Researcher: How does a small helical protein grip a mostly helical surface where greasy side chains sit among acidic and basic ones? That is the problem posed by this site on an ImmA/IrrE family metallo-endopeptidase from Alphaproteobacteria.

The target sequence is: MIIPSKFIPIIDKYTAEAPVNLGGLASELGLEVYQSTLEPKISGLIEPSNTAPSGFLIKLNRHDPIVRQRFTLAHEIAHFLLHRFDIGRGVVDDTLYRSNLSDRKEVEANKLAARLIMPMRKIREEMSQLEHLTEDQIVEHLAKKFKVSQEAMRIKIGL

The starting design, a 64-residue minibinder, is: MRELTREERLEAAFRRSLETLARAGVSAAGRARIERIYERIKRERPEELDPQLLGFAVSMIVPD

This is the structural model for those sequences.
């Protein structure tokens, strides 16, 4: 999983603080982000844009909980960083034989999204101040600080 | 027809996520590790699992 080197300084800037300002990150990458009414099963999408400096825009389902919208935004940013050449080129996988490649890309996007929204360097910094707490209290504190679900934080840090 | 329970929706989402990981090339050993973690969370903290986010969560466990 390789991120173009030109984006690394931007990612480092935004992942240095918690909660990660995903909207700011998207903006500095040249992405436009909209909260829209989408069909109930659609959390978000990324598509070509004639107006965005990057050439792409992201739509988030405004009816999703904010925690989910944050995951969705991180996920679509990850697709931009890793898979942008597939967006809007008519690369529609045949559901029968191309789903393995699509599944790999979705897994890659989710792994990078997790690194964007829950950067381990910042998590370790915050945890150094929580040594007196129980595991459940640590998870609750970090989930609140990073504005993610307790499920996601628990999985991220192994507690 | 009755609505699926939360637990039924979780199981369906988890099974779908494992199938996705298998198609993505995650080994049987890797999938077994993911299953053990999921079962621990389901046993100890079932309220933390969200069927709509489970695929994302499962992907975070996958080895690089």
């Amino acid at each position: 999983m390789i991120i173009p080197s030109k984006f690394i300084p931007i990612i480092d800037k935004y992942t240095a603080e918690a909660p990660v300002n995903l909207g700011g990150l998207a903006s500095e990458l040249g992405l436009e982000v909209y909260q829209s009414t989408l069909e109930p099963k659609i959390s978000g999408l990324i598509e070509p844009s004639n107006t965005a400096p990057s050439g792409f825009l992201i739509k988030l389902n405004r009816h999703d909980p904010i925690v989910r919208q944050r995951f969705t935004l991180a996920h679509e940013i990850a697709h931009f960083l890793l898979h942008r050449f597939d967006i809007g080129r008519g690369v529609v996988d045949d559901t029968l034989y191309r789903s393995n490649l699509s599944d790999r890309k979705e897994v890659e996007a989710n792994k990078l999204a997790a690194r964007l929204i829950m950067p381990m360097r910042k998590i370790r910094e915050e945890m150094s101040q929580l040594e007196h707490l129980t595991e459940d209290q640590i998870v609750e504190h970090l989930a609140k600080k990073f504005k993610v679900s307790q499920e996601a934080m628990r999985i991220k840090i192994g507690l | 027809m009755r609505e699926l329970t939360r637990e039924e929706r979780l199981e369906a989402a988890f099974r779908r996520s494992l199938e996705t990981l298998a198609r993505a090339g995650v080994s049987a050993a890797g999938r077994a590790r993911i299953e053990r973690i999921y079962e621990r969370i389901k046993r100890e903290r079932p309220e933390e699992l969200d069927p709509q986010l489970l695929g994302f969560a499962v992907s975070m466990i996958v080895p690089d």

Modeller: Every structure here is predicted, and every binding outcome is inferred from those structures rather than measured. Each mutant is compared with the parent sequence, meaning the best design so far.

Researcher: Does the binder swap Arg45Leu improve affinity for the target?

Modeller: No, predicted affinity drops. In the parent, this loop arginine forms a salt bridge with the target's Asp136 and lies against its Arg154, despite their like charges. Leucine cannot make that bridge, which may be why the mutant has no reliable pose.

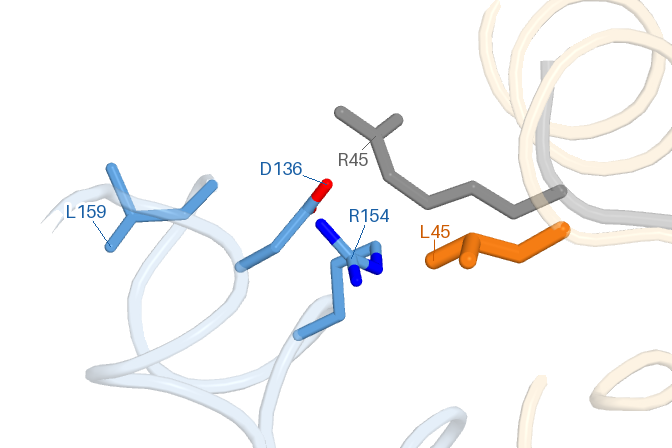
Arg45Leu laid onto the parent's pose near target Asp136, Arg154 and Leu159, with the old side chain gray, the new one orange and target residues blue. The close-ups each come from a single predicted structure, whose polar contacts are dashed; the discussion ignores those that don't recur across predictions.

Researcher: Sort Gln52Glu into stronger binder, weaker binder or no change.

Modeller: No real change is predicted. Gln52, in the binder's third helix, rests on the target's Arg68 and hydrogen-bonds to it. Glutamate keeps the packing but loses the bond, and no salt bridge appears despite the opposite charges. The parent stays.

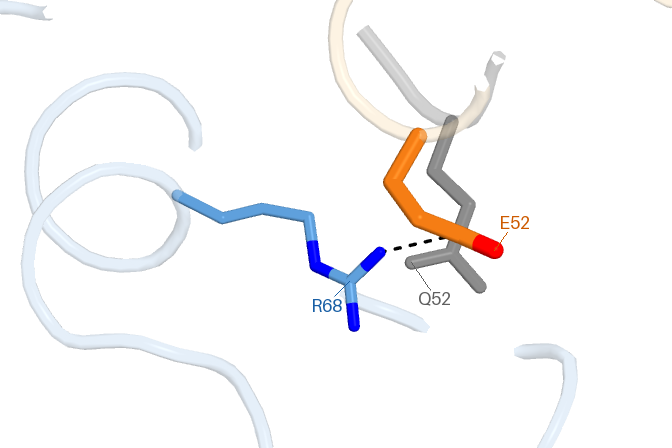
Gln52Glu beside target Arg68.

Researcher: Does the Ala24Thr mutant retain less affinity than the parent sequence?

Modeller: Yes, it is predicted to retain less. Ala24, in the first helix, fits against the target's Asp103 and Arg104. With threonine, the binder's placement becomes uncertain. A larger, branched side chain may crowd that spot, and threonine also favors helices less than alanine does.

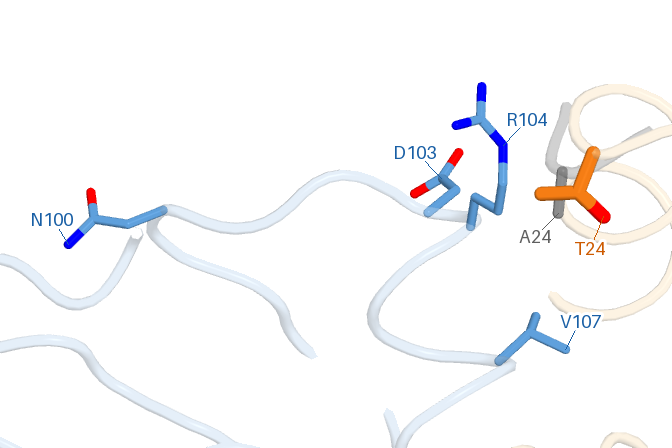
Ala24Thr near target Asn100, Asp103, Arg104 and Val107.

Researcher: Does Leu54Met raise affinity?

Modeller: Yes, computed affinity improves, and this becomes the parent. Leu54, in the third helix, only grazes the target's Glu151, and methionine makes no lasting target contact. Its neighbors gain instead: Gly55 forms a backbone hydrogen bond to target Asn110, and Phe56 reaches target Met118. The flexible methionine may let the helix settle differently.

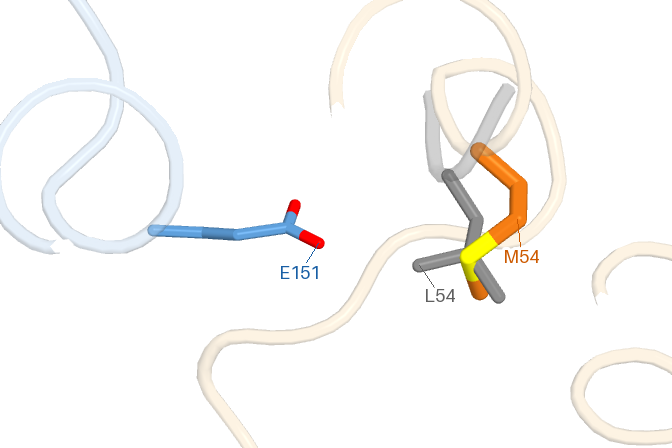
Leu54Met near target Glu151.

Researcher: Where does Leu49Asp fall: stronger, weaker or unchanged?

Modeller: Stronger, by prediction, so it is carried forward. Leu49, in the loop before the third helix, lies against the target's Glu151. The pose shifts, and aspartate lies against target Arg68 instead, a plausible neighbor for an acid.

In the binder's second helix, Arg33 gains a hydrogen bond to the backbone of target Ile155 and packs on Gly158, while Ile37 also meets Ile155. The binder's Thr20, Arg23 and Ala24 lose their packing on target Asp103. The benefit probably reflects this whole rearrangement.

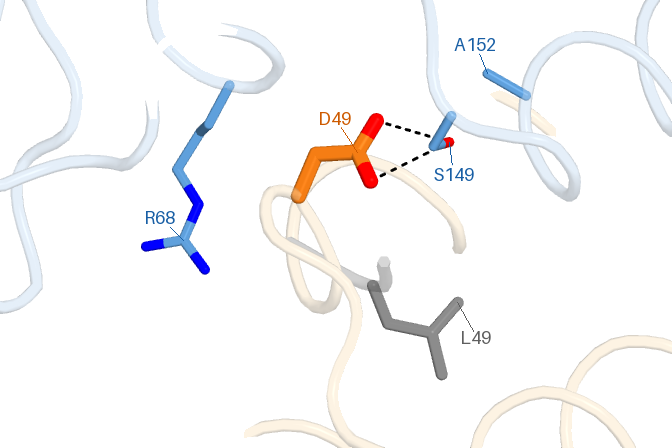
Leu49Asp near target Arg68, Ser149 and Ala152, with the old binder laid onto the new pose.

Researcher: Does Gln52Val leave less affinity than the parent has?

Modeller: Yes, far less is predicted. In the shifted pose, Gln52 leans on the target's Phe71 and hydrogen-bonds to its Thr72. The valine mutant finds no dependable binding position. Valine may be too short to fill the space glutamine occupies.

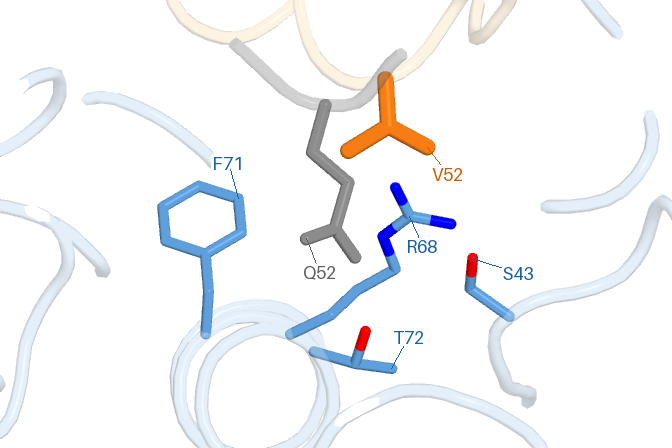
Gln52Val among target Ser43, Arg68, Phe71 and Thr72.

Researcher: Is affinity improved by Met60Trp?

Modeller: No, modelled affinity falls sharply. Met60, late in the third helix, nestles against the target's Lys111, Ala114 and Ile155. With tryptophan, no convincing pose emerges. Its broad, rigid rings probably cannot fit where a slender, flexible chain does.

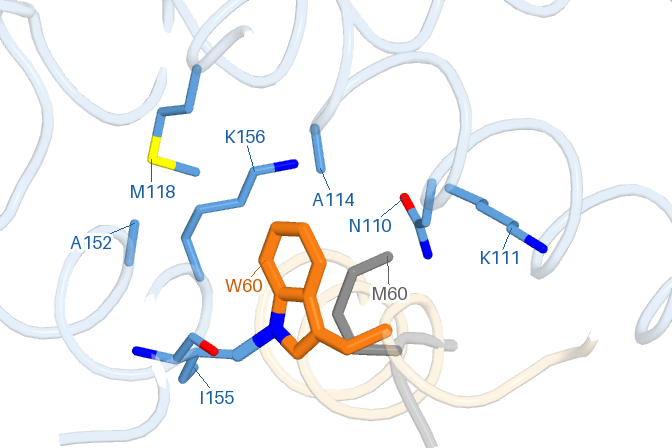
Met60Trp near target Lys111, Ala114, Met118 and Ile155.

Researcher: Classify Thr20Ile as stronger, weaker or no different.

Modeller: A stronger binder is predicted, and the swap is kept. Thr20, in the first helix, just brushes the target's Asp103, whereas the longer isoleucine packs against it. The binder's Arg16 also gains a salt bridge to Asp103, though its Asp64 stops packing on target Lys111. Isoleucine plausibly helps seat the first helix again.

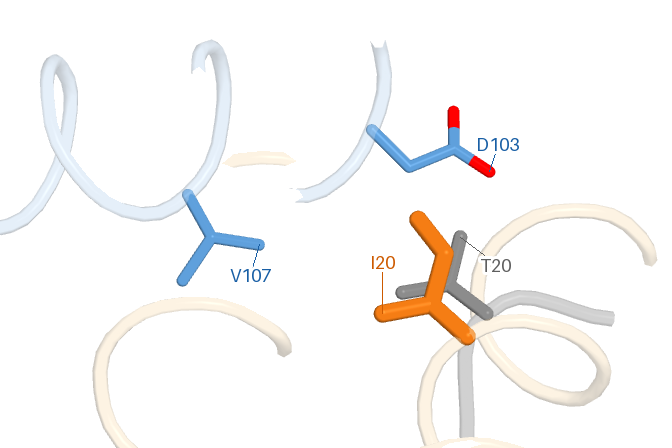
Thr20Ile beside target Asp103 and Val107.

Researcher: Does the Leu53His mutant hold less affinity than its parent?

Modeller: No, it is expected to hold about the same. Leu53, in the third helix, sits against the target's Glu151 and Ala152. Histidine keeps both and adds a hydrogen bond to target Ser149. However, the binder's Arg40 loses packing on Glu151, and its Phe56 loses target Lys156. Gains and losses may cancel, and leucine stays.

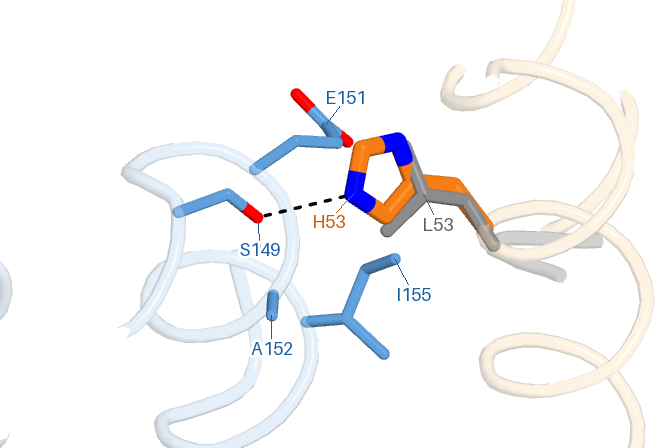
Leu53His among target Ser149, Glu151, Ala152 and Ile155.

Researcher: Would Arg40Gln improve affinity?

Modeller: No, predicted affinity declines. Arg40, in the second helix, packs against the target's Glu151 and Arg154 and forms a salt bridge with Glu151. The shorter, neutral glutamine merely skims Arg154. Removing the like charge near Arg154 apparently does not repay the lost bridge and packing.

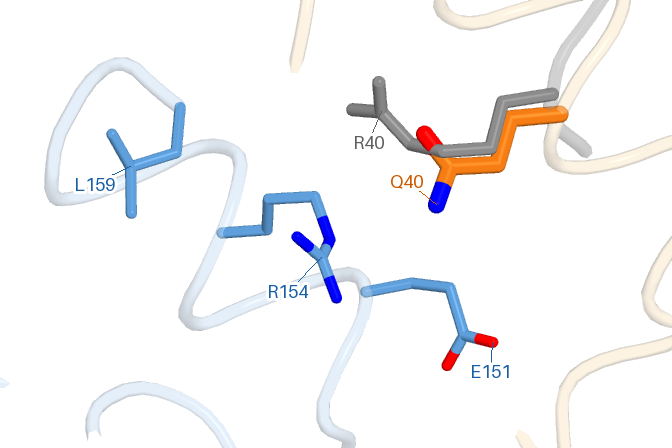
Arg40Gln near target Glu151, Arg154 and Leu159.

Researcher: Which bin takes Glu44Pro: stronger, weaker or no change?

Modeller: Much weaker, as modelled. Glu44, in the loop after the second helix, puts a negative charge near the target's Glu151. Proline removes that charge and makes no persistent target contact, so contacts do not explain the drop. Its ring may force an unsuitable backbone shape on the loop.

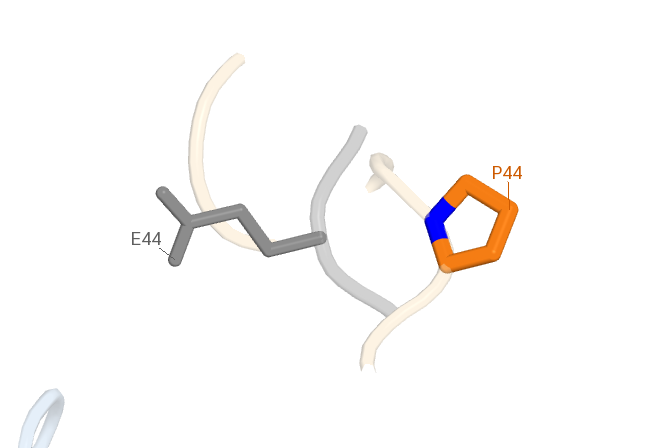
Glu44Pro with the old binder laid onto the new pose, and no target residue close enough to draw.

Researcher: Does Ile37Met retain less affinity than the parent?

Modeller: Yes, much less in the prediction. Both side chains pack on the target's Ile155 from the second helix. The binder's Phe56 loses target Lys156, but that also happens with Leu53His at no net cost, so the contacts explain little. Isoleucine's compact, branched shape may matter more than greasiness alone.

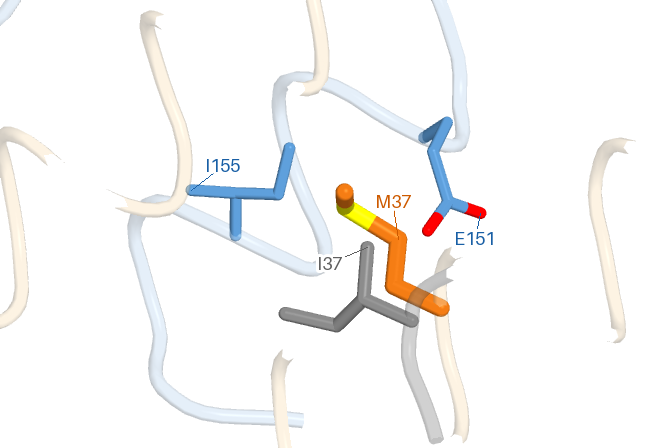
Ile37Met beside target Glu151 and Ile155.

Researcher: Does affinity go up with Gln52Ile?

Modeller: No, predicted affinity is steady, and glutamine stays. Isoleucine gives up the hydrogen bond to the target's Thr72, keeps the packing on its Phe71 and adds packing on its Arg68. Since isoleucine branches as valine does, neither branching nor the missing bond alone explains valine's result. Glutamine, glutamate and isoleucine all reach farther, which suggests that length matters.

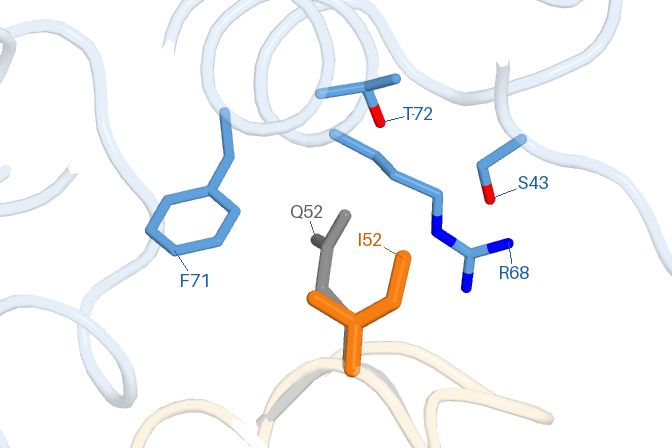
Gln52Ile among target Ser43, Arg68, Phe71 and Thr72.

Researcher: Sort a mutant combining Leu53His, Gly55Ala, Met60Gln and Val62Ile: stronger, weaker or unchanged?

Modeller: It is a stronger binder by prediction, and all four swaps enter the parent. His53 again hydrogen-bonds to the target's Ser149 while packing on Glu151 and Ala152. Ala55 only brushes target Asn110, losing glycine's backbone bond, though alanine generally steadies a helix. Gln60 keeps target Ile155 but leaves Lys111 and Ala114. In the tail, Ile62 keeps valine's packing on target Val107 and backbone bond to Lys111, and adds packing on Lys111.

Elsewhere, the binder's Ser59 gains packing on target Lys111 but loses its bond to Asn110. Binder Gln52 loses its bond to target Thr72, and binder Arg40 its packing on target Glu151. No single swap can take the credit, and Leu53His alone is about neutral.

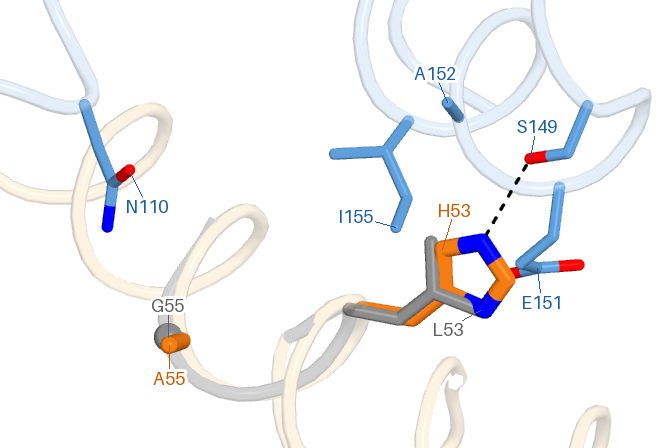
Leu53His and Gly55Ala near target Asn110, Ser149, Glu151, Ala152 and Ile155.

Researcher: Is there less affinity left after Ala12Arg?

Modeller: No, computed affinity is about the same. Neither side chain at this first-helix position keeps in touch with the target, so the added charge has no partner there. The binder's Gln52 regains its bond to target Thr72, without evident benefit. Alanine stays.

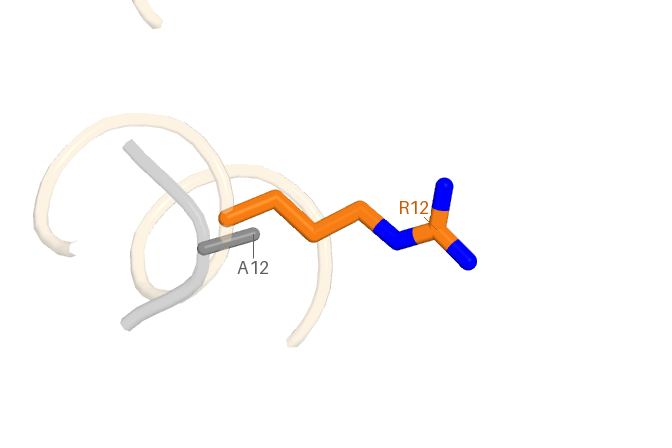
Ala12Arg, with no target residue close enough to draw.

Researcher: Does Glu44Gly improve affinity?

Modeller: Yes, predicted affinity rises, making this the parent. Glycine removes the like charge near the target's Glu151 and has no stable contact itself. The binder's Arg33 gains a hydrogen bond to the backbone of target Leu159. Binder Asp49 gains a backbone bond to target Arg68, and Asp50 packs on that arginine. Meanwhile, binder His53 and Ser59 lose packing on target Ala152 and Lys111, respectively.

Proline removes the same charge with the opposite result, so glycine's backbone freedom probably contributes.

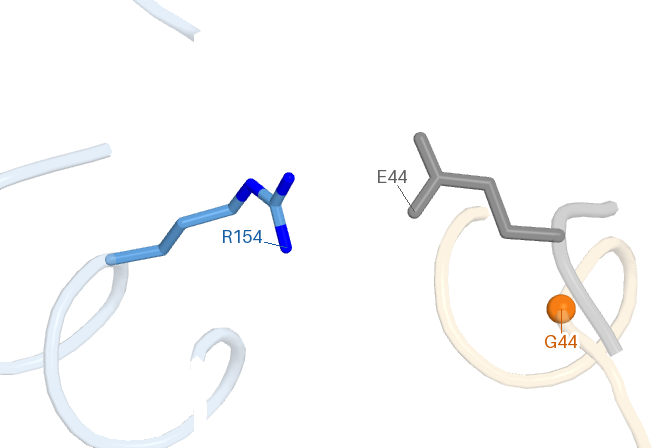
Glu44Gly near target Arg154.

Researcher: Is Arg40Gly stronger, weaker or unchanged?

Modeller: Far weaker, the prediction says. The salt bridge to the target's Glu151 and the packing on its Arg154 both vanish. Binder Arg33 also loses target Gly158 and Leu159, and binder Asp49 loses its bond to target Arg68, although His53 regains target Ala152. As with glutamine, the charge and reach are gone, and glycine may also loosen the helix.

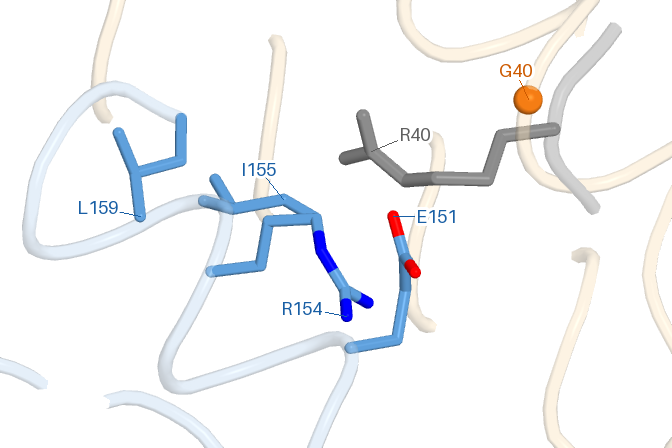
Arg40Gly near target Glu151, Arg154, Ile155 and Leu159.

Researcher: On the current parent, does Ile37Met retain less affinity?

Modeller: Yes, far less is predicted here too. Where isoleucine packs on the target's Ile155, methionine only grazes Ile155 and Glu151. Binder Arg33 lets go of target Gly158 and Leu159, and binder Arg40 stops packing on target Arg154, while His53 recovers target Ala152. Both backgrounds suggest that isoleucine's shape helps position the second helix.

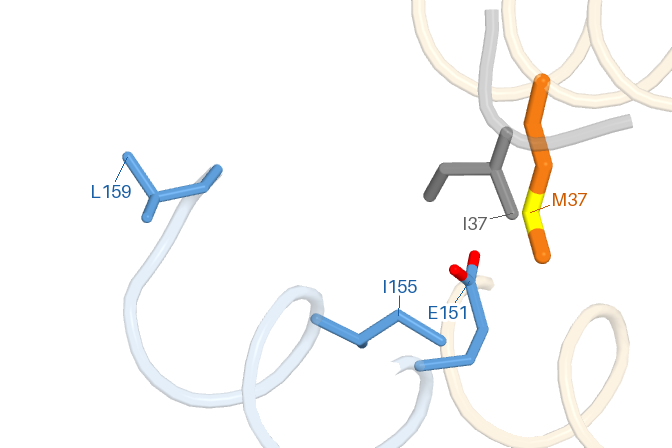
Ile37Met near target Glu151, Ile155 and Leu159.

Researcher: Does Arg33Met bring an improvement in affinity?

Modeller: No, modelled affinity drops. Arg33 hydrogen-bonds to the backbone of the target's Ile155 and Leu159 and rests on Gly158. Methionine keeps only the packing, having no side-chain hydrogen-bond donor, which probably accounts for the drop. Farther away, binder Asp49 loses its bond to target Arg68, Asp50 its packing there, and Gln52 its bond to target Thr72. His53 again picks up target Ala152.

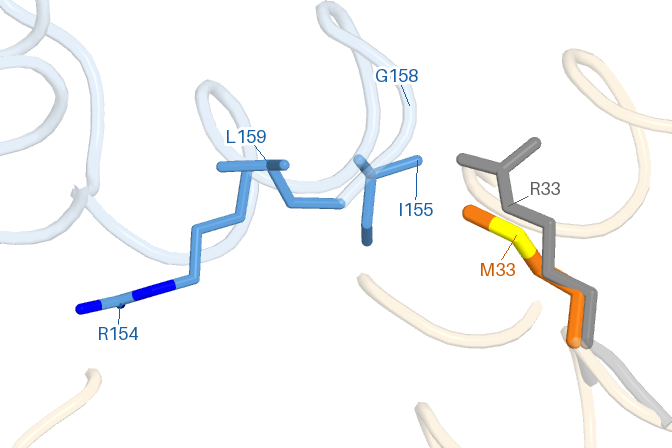
Arg33Met near target Arg154, Ile155, Gly158 and Leu159.

Researcher: Which design is best overall?

Modeller: The one carrying Thr20Ile, Glu44Gly, Leu49Asp, Leu53His, Leu54Met, Gly55Ala, Met60Gln and Val62Ile. It is predicted to bind far better than the starting design, and its interface is modelled with confidence.

Its sequence is: MRELTREERLEAAFRRSLEILARAGVSAAGRARIERIYERIKRGRPEEDDPQHMAFAVSQIIPD

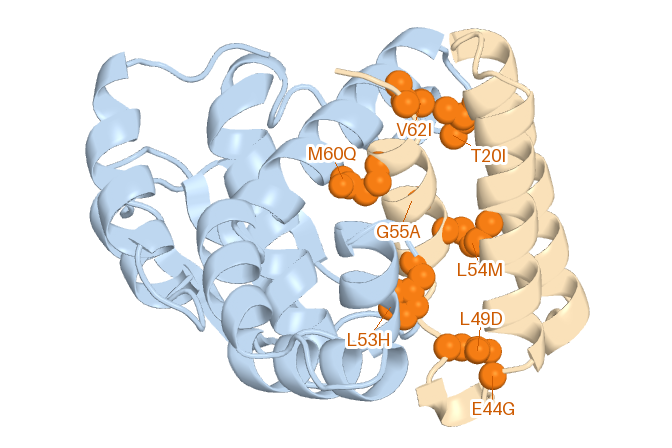
The whole final complex, with the target pale blue, the binder pale orange and side chains that differ from the start as orange spheres.

Researcher: What does this target want from a binder?

Modeller: The predictions favor a hydrophobic center surrounded by well-placed polar groups. The binder's Phe56 fills that center, touching target Phe71, Ala114, Met118, Ala152, Ile155 and Lys156, although no mutant tests it. The second helix needs branched Ile37 against target Ile155, Arg33 donating hydrogen bonds to the target's backbone, and Arg40 pairing with target Glu151.

Around these, the predictions favor binder Asp49 and Asp50 facing target Arg68, and binder Ile20 with Arg16 and Arg23 facing target Asp103. The binder's Ile62 and Asp64 hold its tail at target Val107 and Lys111. Binder position 52 accepts polar or greasy side chains that are long enough, and position 44 does best with flexible glycine.

On the binder, they argue against proline at 44, valine at 52, tryptophan at 60, methionine at 37 and giving up the arginine at 33 or 40. In the starting pose, they also disfavor threonine at 24 and leucine at 45.